User: The target is a bacterial transcriptional regulator of the Xre family.

Target sequence: MRTREIRQGQTMREDARSRIARHVRRLRVLRGLSQERLAELADLHRTYVGAVERGERNVSVATVERLATALGVDVSELLRPTQPTT

Starting minibinder sequence: SDEVAPISEVESLDPEELIEDIVRRIRRAVRRYPRELAQIDEEMLDYIADMFGKLSKRQLLRIARRAHRARGNPRAFKRVIQAGLDEAARQ

Here is the predicted structure of the unmutated complex.
């Protein structure tokens, strides 16, 4: 935890909405899924998945679980911090 | 109130009142068909209300009338709401 890099870089606060948006989009694209197909798997409306991926909605824990299940990952993967871009 | 407007009177509602009426129709449908409409929770209702804010009064009236006609068929009712969301996304 106390690496020189973390201490120096002053980690940008990234809220959960942004983490979910990026990880959902990243994993969906990686698995070759359309937003429509992901929505079908998660039992959500297609336009709602789009809104989530654009960071426009605060999703419930239940919705995060549905998305994680549809993407084949644990809920924690959708909340995992990302590395700041240098 | 919790009561939906009589369908013959929805034309007199302004757009915000129409959205509130449609939300009440959805809540009533969810109470009647909780298994079939389980995906429409309060989170989804908030989303629906926000998206329908993009629609014209004429579009909202069409949705209300279609929802009324489909009120006894949860699959058809869900399709009406889903089509409304698709329409709002194109605005």
């Amino acid at each position: 935890m106390r690496t020189r890099e973390i201490r120096q870089g002053q980690t940008m606060r990234e809220d959960a909405r942004s983490r979910i948006a990026r990880h959902v989009r990243r994993l969906r694209v990686l698995r070759g899924l359309s937003q429509e197909r992901l929505a079908e798997l998660a039992d959500l409306h297609r336009t709602y998945v789009g809104a989530v991926e654009r960071g426009e909605r605060n999703v419930s824990v239940a919705t995060v679980e549905r998305l994680a299940t549809a993407l084949g990952v644990d809920v924690s993967e959708l909340l995992r911090p990302t590395q700041p871009t240098t | 109130s919790d009561e939906v407007a009589p369908i013959s009177e929805v034309e007199s509602l302004d757009p915000e009142e129409l959205i509130e009426d449609i939300v009440r129709r959805i809540r009533r449908a969810v109470r009647r068909y909780p298994r079939e409409l389980a995906q429409i929770d309060e989170e989804m209702l908030d989303y629906i209300a926000d998206m329908f804010g993009k629609l014209s009064k004429r579009q909202l009236l069409r949705i209300a009338r279609r929802a009324h006609r489909a009120r006894g068929n949860p699959r058809a009712f869900k399709r009406v709401i889903q089509a409304g969301l698709d329409e709002a996304a194109r605005q």

All structures and binding effects here are computed, not measured. Is the variant that changes binder tyrosine 47 to isoleucine worth pursuing for binding?

Model: No, it is predicted to bind far worse. Tyr47, on the binder's helix 3, rests against the target's Thr47, Tyr48 and Arg57 and hydrogen-bonds to both the side chain and backbone of that threonine. With isoleucine, no reliable bound arrangement emerges, perhaps because a short, branched side chain cannot cover the same surface as a ring. The starting design remains the incumbent, the one to beat and build on.

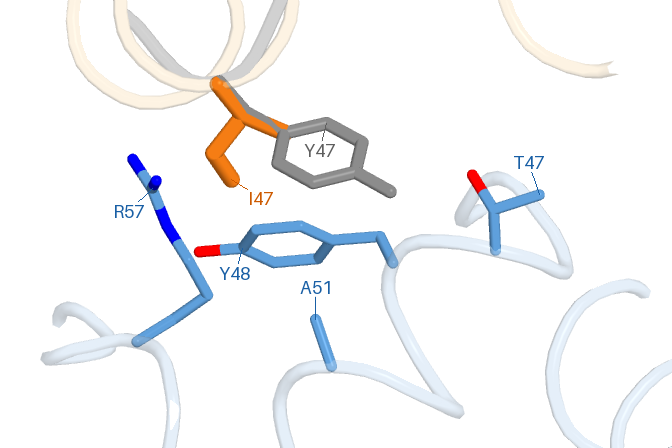
Binder tyrosine 47 (gray) to isoleucine (orange), overlaid on the earlier pose, with target Thr47, Tyr48, Ala51 and Arg57 in blue. In every panel, a dashed line is a polar contact in that particular model; the description keeps to bonds found in a majority of the models.

User: Is the variant with binder leucine 85 to tyrosine worse at binding than the incumbent?

Model: Yes, far worse in the prediction. Leu85, on helix 5, sits against His45 in a target loop. The tyrosine variant cannot be placed on the target with confidence, which may mean that this spot has no room for a large ring.

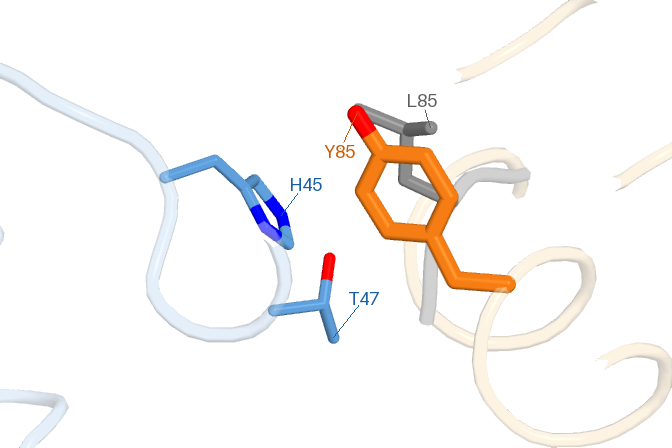
Binder leucine 85 to tyrosine, beside target His45 and Thr47.

User: Would the variant with binder aspartate 86 to glutamine bind the target better or worse than the incumbent?

Model: Much worse, as modelled. Asp86 hydrogen-bonds to the target's His45 and forms a salt bridge with its Arg46. Neutral glutamine manages only a hydrogen bond to the arginine, and binder Gln39 stops resting against target Asp43. The pairing of opposite charges probably matters here.

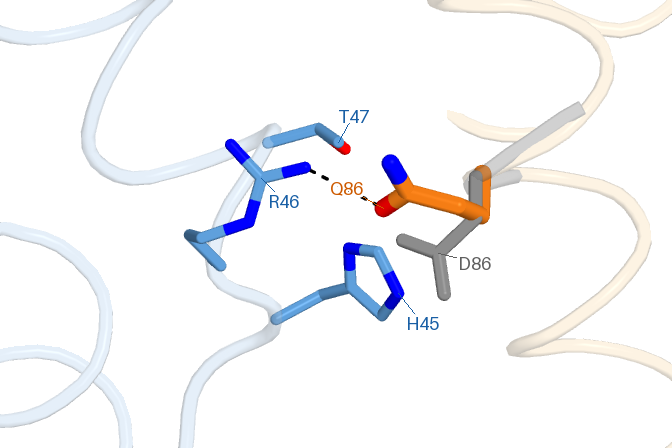
Binder aspartate 86 to glutamine, with target His45, Arg46 and Thr47.

User: Is binder methionine 44 to lysine worth pursuing?

Model: No, predicted binding falls sharply. Met44 lies against the ring of target Tyr48, and with lysine there is no dependable model of the complex. Lysine is similarly long and flexible, but burying its charge at a greasy contact is likely to be costly.

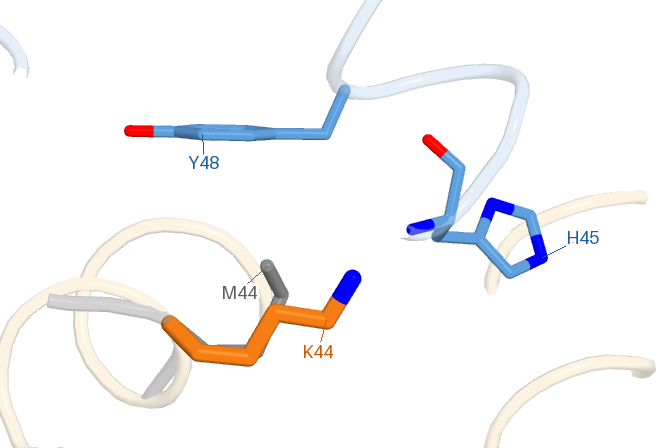
Binder methionine 44 to lysine, overlaid on the earlier pose, near target His45 and Tyr48.

User: Does the variant with binder alanine 89 to threonine bind worse than the incumbent?

Model: Yes, it is expected to bind worse. Ala89 fits against target Thr47, whereas the larger threonine only grazes it. The backbone hydrogen bond from binder Gln82 to target His45 also disappears, suggesting that the branched side chain nudges helix 5 out of place.

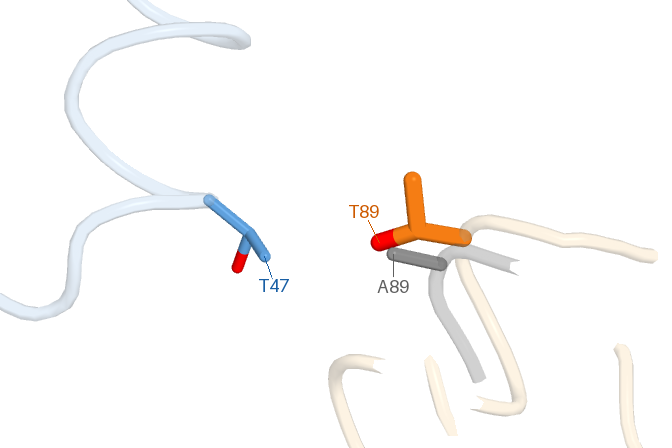
Binder alanine 89 to threonine, next to target Thr47.

User: Would the variant with binder aspartate 46 to glutamate bind better or worse?

Model: Neither; the prediction is about the same. Both side chains only brush target Arg57, so extending the acid by a carbon adds no substantial contact. The substitution is not carried forward.

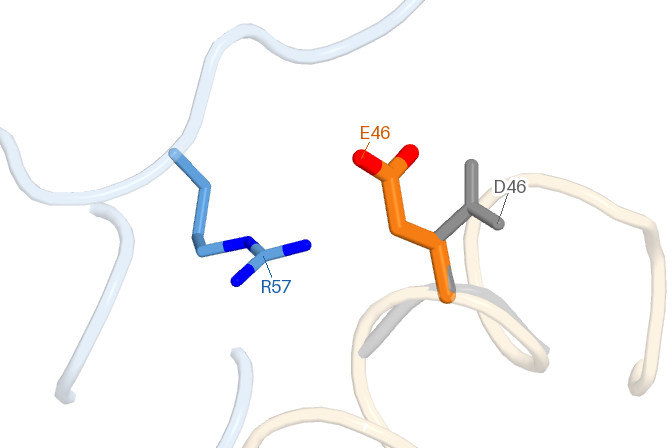
Binder aspartate 46 to glutamate, near target Arg57.

User: Is the variant with binder tyrosine 47 to glutamate worth following up?

Model: No, its computed binding is far weaker. The ring that spans target Thr47, Tyr48 and Arg57 is gone, and the binder has no convincing placement. An acid could in principle pair with that arginine, but it apparently cannot replace a broad, flat surface.

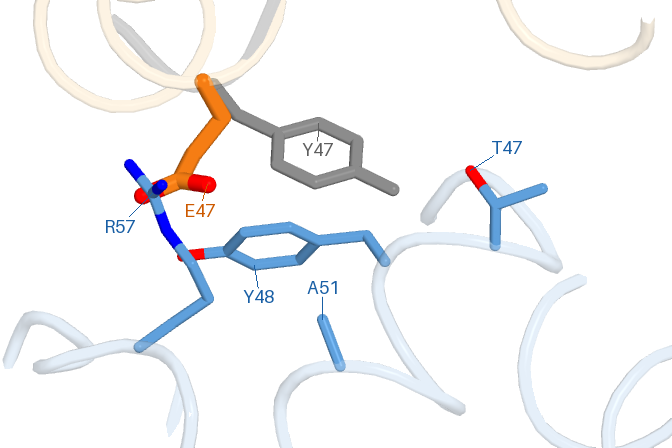
Binder tyrosine 47 to glutamate, overlaid on the earlier pose, with target Thr47, Tyr48, Ala51 and Arg57.

User: Is binder tyrosine 47 to threonine worse for binding?

Model: Yes, it is predicted to be much worse. Threonine offers a hydroxyl, as tyrosine does, but holds it close to the backbone, and the complex again becomes uncertain. Together with isoleucine and glutamate, this suggests that the position needs the reach and area of a ring.

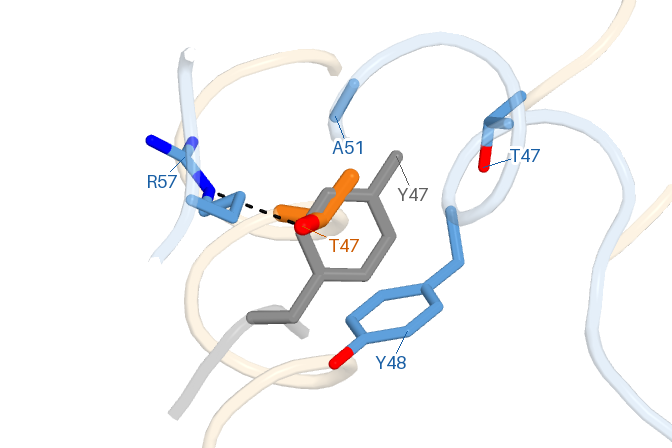
Binder tyrosine 47 to threonine, with target Thr47, Tyr48, Ala51 and Arg57.

User: Would the variant with binder glutamine 82 to methionine bind better or worse than the incumbent?

Model: Better, according to the prediction. Both residues lie against target His45 and hydrogen-bond to it through their backbone, a bond that needs no polar side chain. Methionine may simply give the histidine ring a more suitable, nonpolar surface. Elsewhere, binder Glu43 settles against target Ser60. This variant becomes the incumbent.

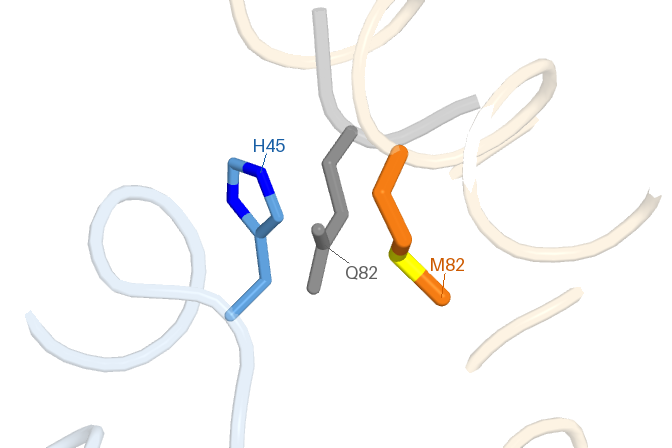
Binder glutamine 82 to methionine, beside target His45.

User: Is binder leucine 85 to valine worth pursuing?

Model: Not for binding, which is essentially unchanged in the prediction. Leucine's close contact with target His45 gives way to glancing contacts with that histidine and target Thr47, and binder Met82 loses its backbone hydrogen bond to the histidine. The contacts do not explain why these losses are tolerated. The incumbent keeps Leu85.

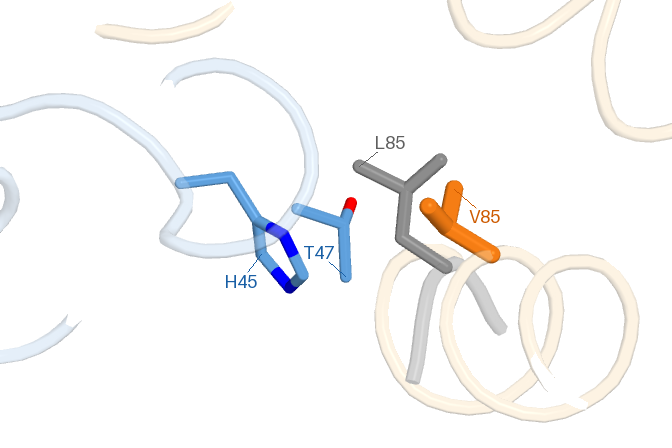
Binder leucine 85 to valine, with target His45 and Thr47.

User: Is the variant with binder aspartate 86 to lysine worse at binding than the incumbent?

Model: Yes, modelled binding is far worse. Lysine loses the salt bridge to target Arg46 and the hydrogen bond to target His45, which it merely skims. Its positive charge is probably unwelcome near the arginine. Elsewhere, binder Asp41 gains hydrogen bonds to target Ser60 and Thr63, while binder Glu43 lets go of target Tyr48 and the Ser60 backbone.

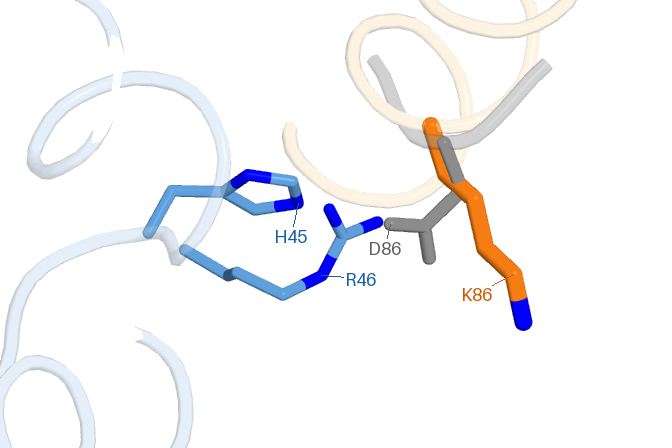
Binder aspartate 86 to lysine, near target His45 and Arg46.

User: With Met82 now in the binder, would the aspartate 86 to glutamine variant bind the target better or worse than the incumbent?

Model: Again far worse, by prediction. Here glutamine makes only faint contact with target His45, Arg46 and Thr47, in place of aspartate's hydrogen bond and salt bridge. Binder Gln39 also loses its close fit with target Asp43. In both backgrounds, a neutral amide seems a poor stand-in for the short acid.

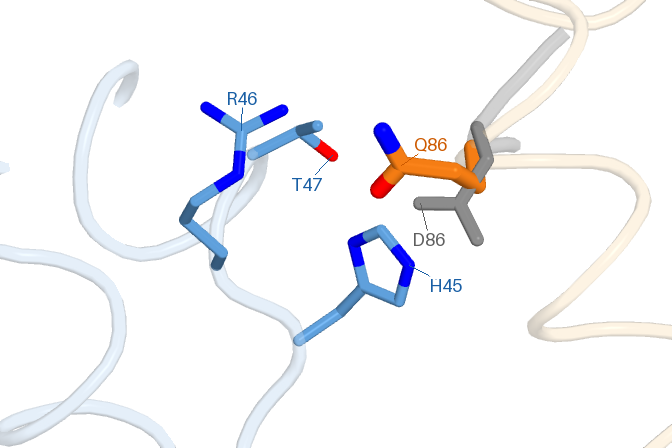
Binder aspartate 86 to glutamine, beside target His45, Arg46 and Thr47.

User: Is the variant with binder lysine 78 to glutamine worth pursuing?

Model: Yes, it is expected to bind better. Lys78, on helix 5, has no consistent partner on the target, whereas glutamine's amide hydrogen-bonds to target Asp43. Binder Gln39 leaves that aspartate for target Arg66, binder Asp41 gains a hydrogen bond to target Ser60, and binder Glu43 shifts its packing from target Tyr48 to Arg57. The benefit may come from both the new bond and this rearrangement. The incumbent now carries Gln78 and Met82.

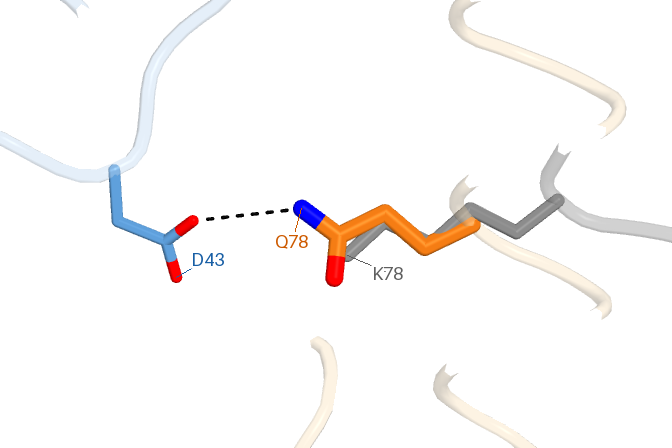
Binder lysine 78 to glutamine, with target Asp43.

User: In this background, is binder leucine 85 to valine worse for binding?

Model: Yes, the predicted loss is large. As before, valine scarcely reaches target His45 and Thr47. This time several recent contacts also vanish: binder Gln39 with target Arg66, binder Asp41 with target Ser60, and the packing of binder Glu43 against target Arg57. That glutamate returns to target Tyr48 and Ser60. The rearranged interface may depend more on leucine's reach, so a substitution tolerated in one background can be costly in another.

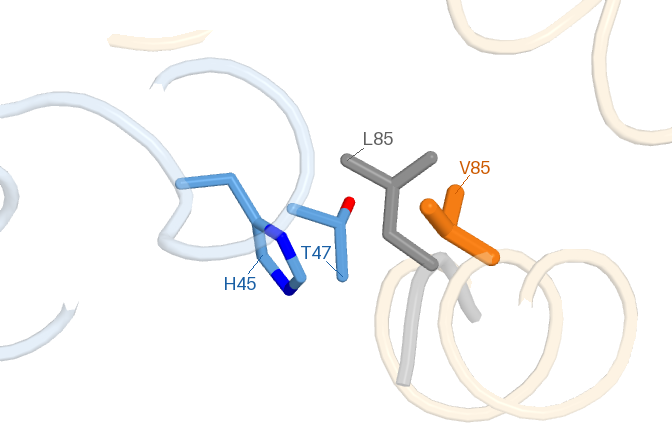
Binder leucine 85 to valine, next to target His45 and Thr47.

User: Would the variant with binder tyrosine 47 to phenylalanine bind better or worse than the incumbent?

Model: Better, as computed. Removing the hydroxyl gives up the hydrogen bonds to target Thr47, but the ring still lies against target Thr47, Tyr48 and Arg57 and now meets Ala51 too. Binder Met51 comes to rest on target Thr47, while a salt bridge between binder Arg75 and target Asp43 is lost. The ring thus appears to be what matters, and it may seat more snugly without the hydroxyl. Phe47 joins the incumbent.

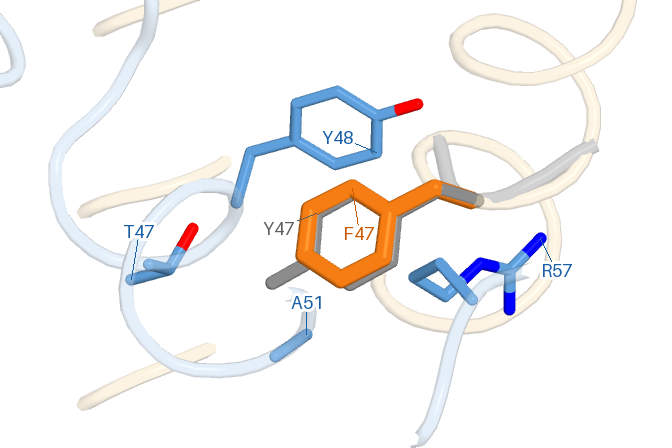
Binder tyrosine 47 to phenylalanine, with target Thr47, Tyr48, Ala51 and Arg57.

User: Is binder alanine 38 to tryptophan worth following up?

Model: No, it is predicted to bind much worse. Ala38, in a binder loop, only grazes target Arg66, while tryptophan lies against target Asp43. Binder Gln39 loses its contact with the arginine, and binder Asp41 loses its hydrogen bonds to target Ser60 and Thr63. Binder Glu43 takes over those partners and leans on target Tyr48. The bulky ring probably gains its contact at the price of displacing the loop.

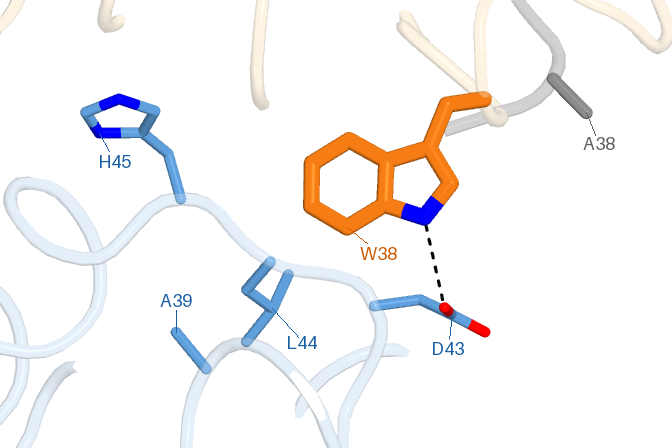
Binder alanine 38 to tryptophan, with the earlier binder overlaid on the new pose, near target Ala39, Asp43, Leu44 and His45.

User: Is the variant with binder alanine 89 to leucine worse at binding than the incumbent?

Model: Yes, far worse in the prediction. In the incumbent, Ala89 makes only light contact with target Arg46 and Thr47, yet leucine leaves no trustworthy bound arrangement. Since threonine also fares worse here, the likely reason is a lack of space.

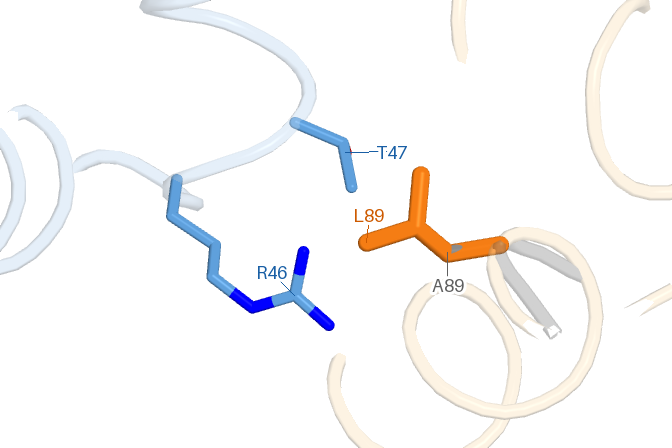
Binder alanine 89 to leucine, overlaid on the earlier pose, beside target Arg46 and Thr47.

User: Which design comes out best overall?

Model: The binder combining glutamine 82 to methionine, lysine 78 to glutamine and tyrosine 47 to phenylalanine. It is predicted to bind far better than the starting design, and its interface is modelled with confidence.

Final sequence: SDEVAPISEVESLDPEELIEDIVRRIRRAVRRYPRELAQIDEEMLDFIADMFGKLSKRQLLRIARRAHRARGNPRAFQRVIMAGLDEAARQ

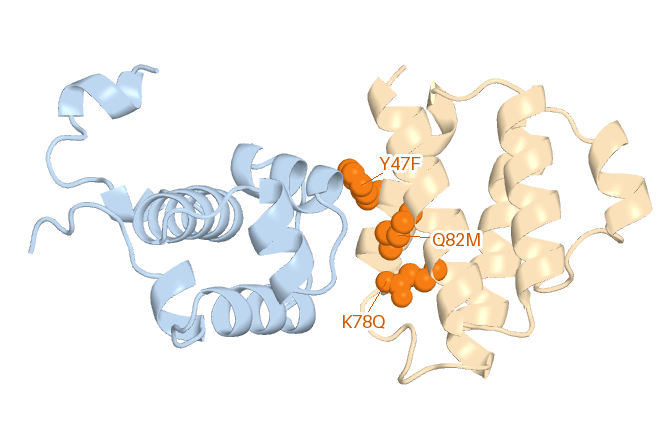
The final complex, with the target pale blue, the binder pale orange and the side chains that differ from the start as orange spheres.

User: What does this target want from a binder?

Model: The predictions favor nonpolar contacts flanked by well-placed polar ones. On binder helix 3, that means an aromatic ring at position 47, preferably phenylalanine, covering target Thr47, Tyr48, Ala51 and Arg57. Beside it, binder Met44 meets target Tyr48 and binder Met51 meets target Thr47. The binder's acids Glu43 and Asp50 pair with target Arg57, and in the binder loop, Asp41 bonds to target Ser60 and Thr63 while Gln39 rests on target Arg66. The roles of these polar residues and Met51 are inferred from the modelled structure alone.

On binder helix 5, the predictions favor methionine at 82 and leucine at 85 against target His45, glutamine at 78 to bond with target Asp43, and aspartate at 86 to engage target His45 and Arg46.

In the binder, they argue against removing the ring at 47, placing lysine at 44, neutralizing or reversing the charge at 86, and adding bulk at 38 or 89. Position 85 is best left as leucine, since tyrosine appears too large and valine is tolerated only in the background without Gln78.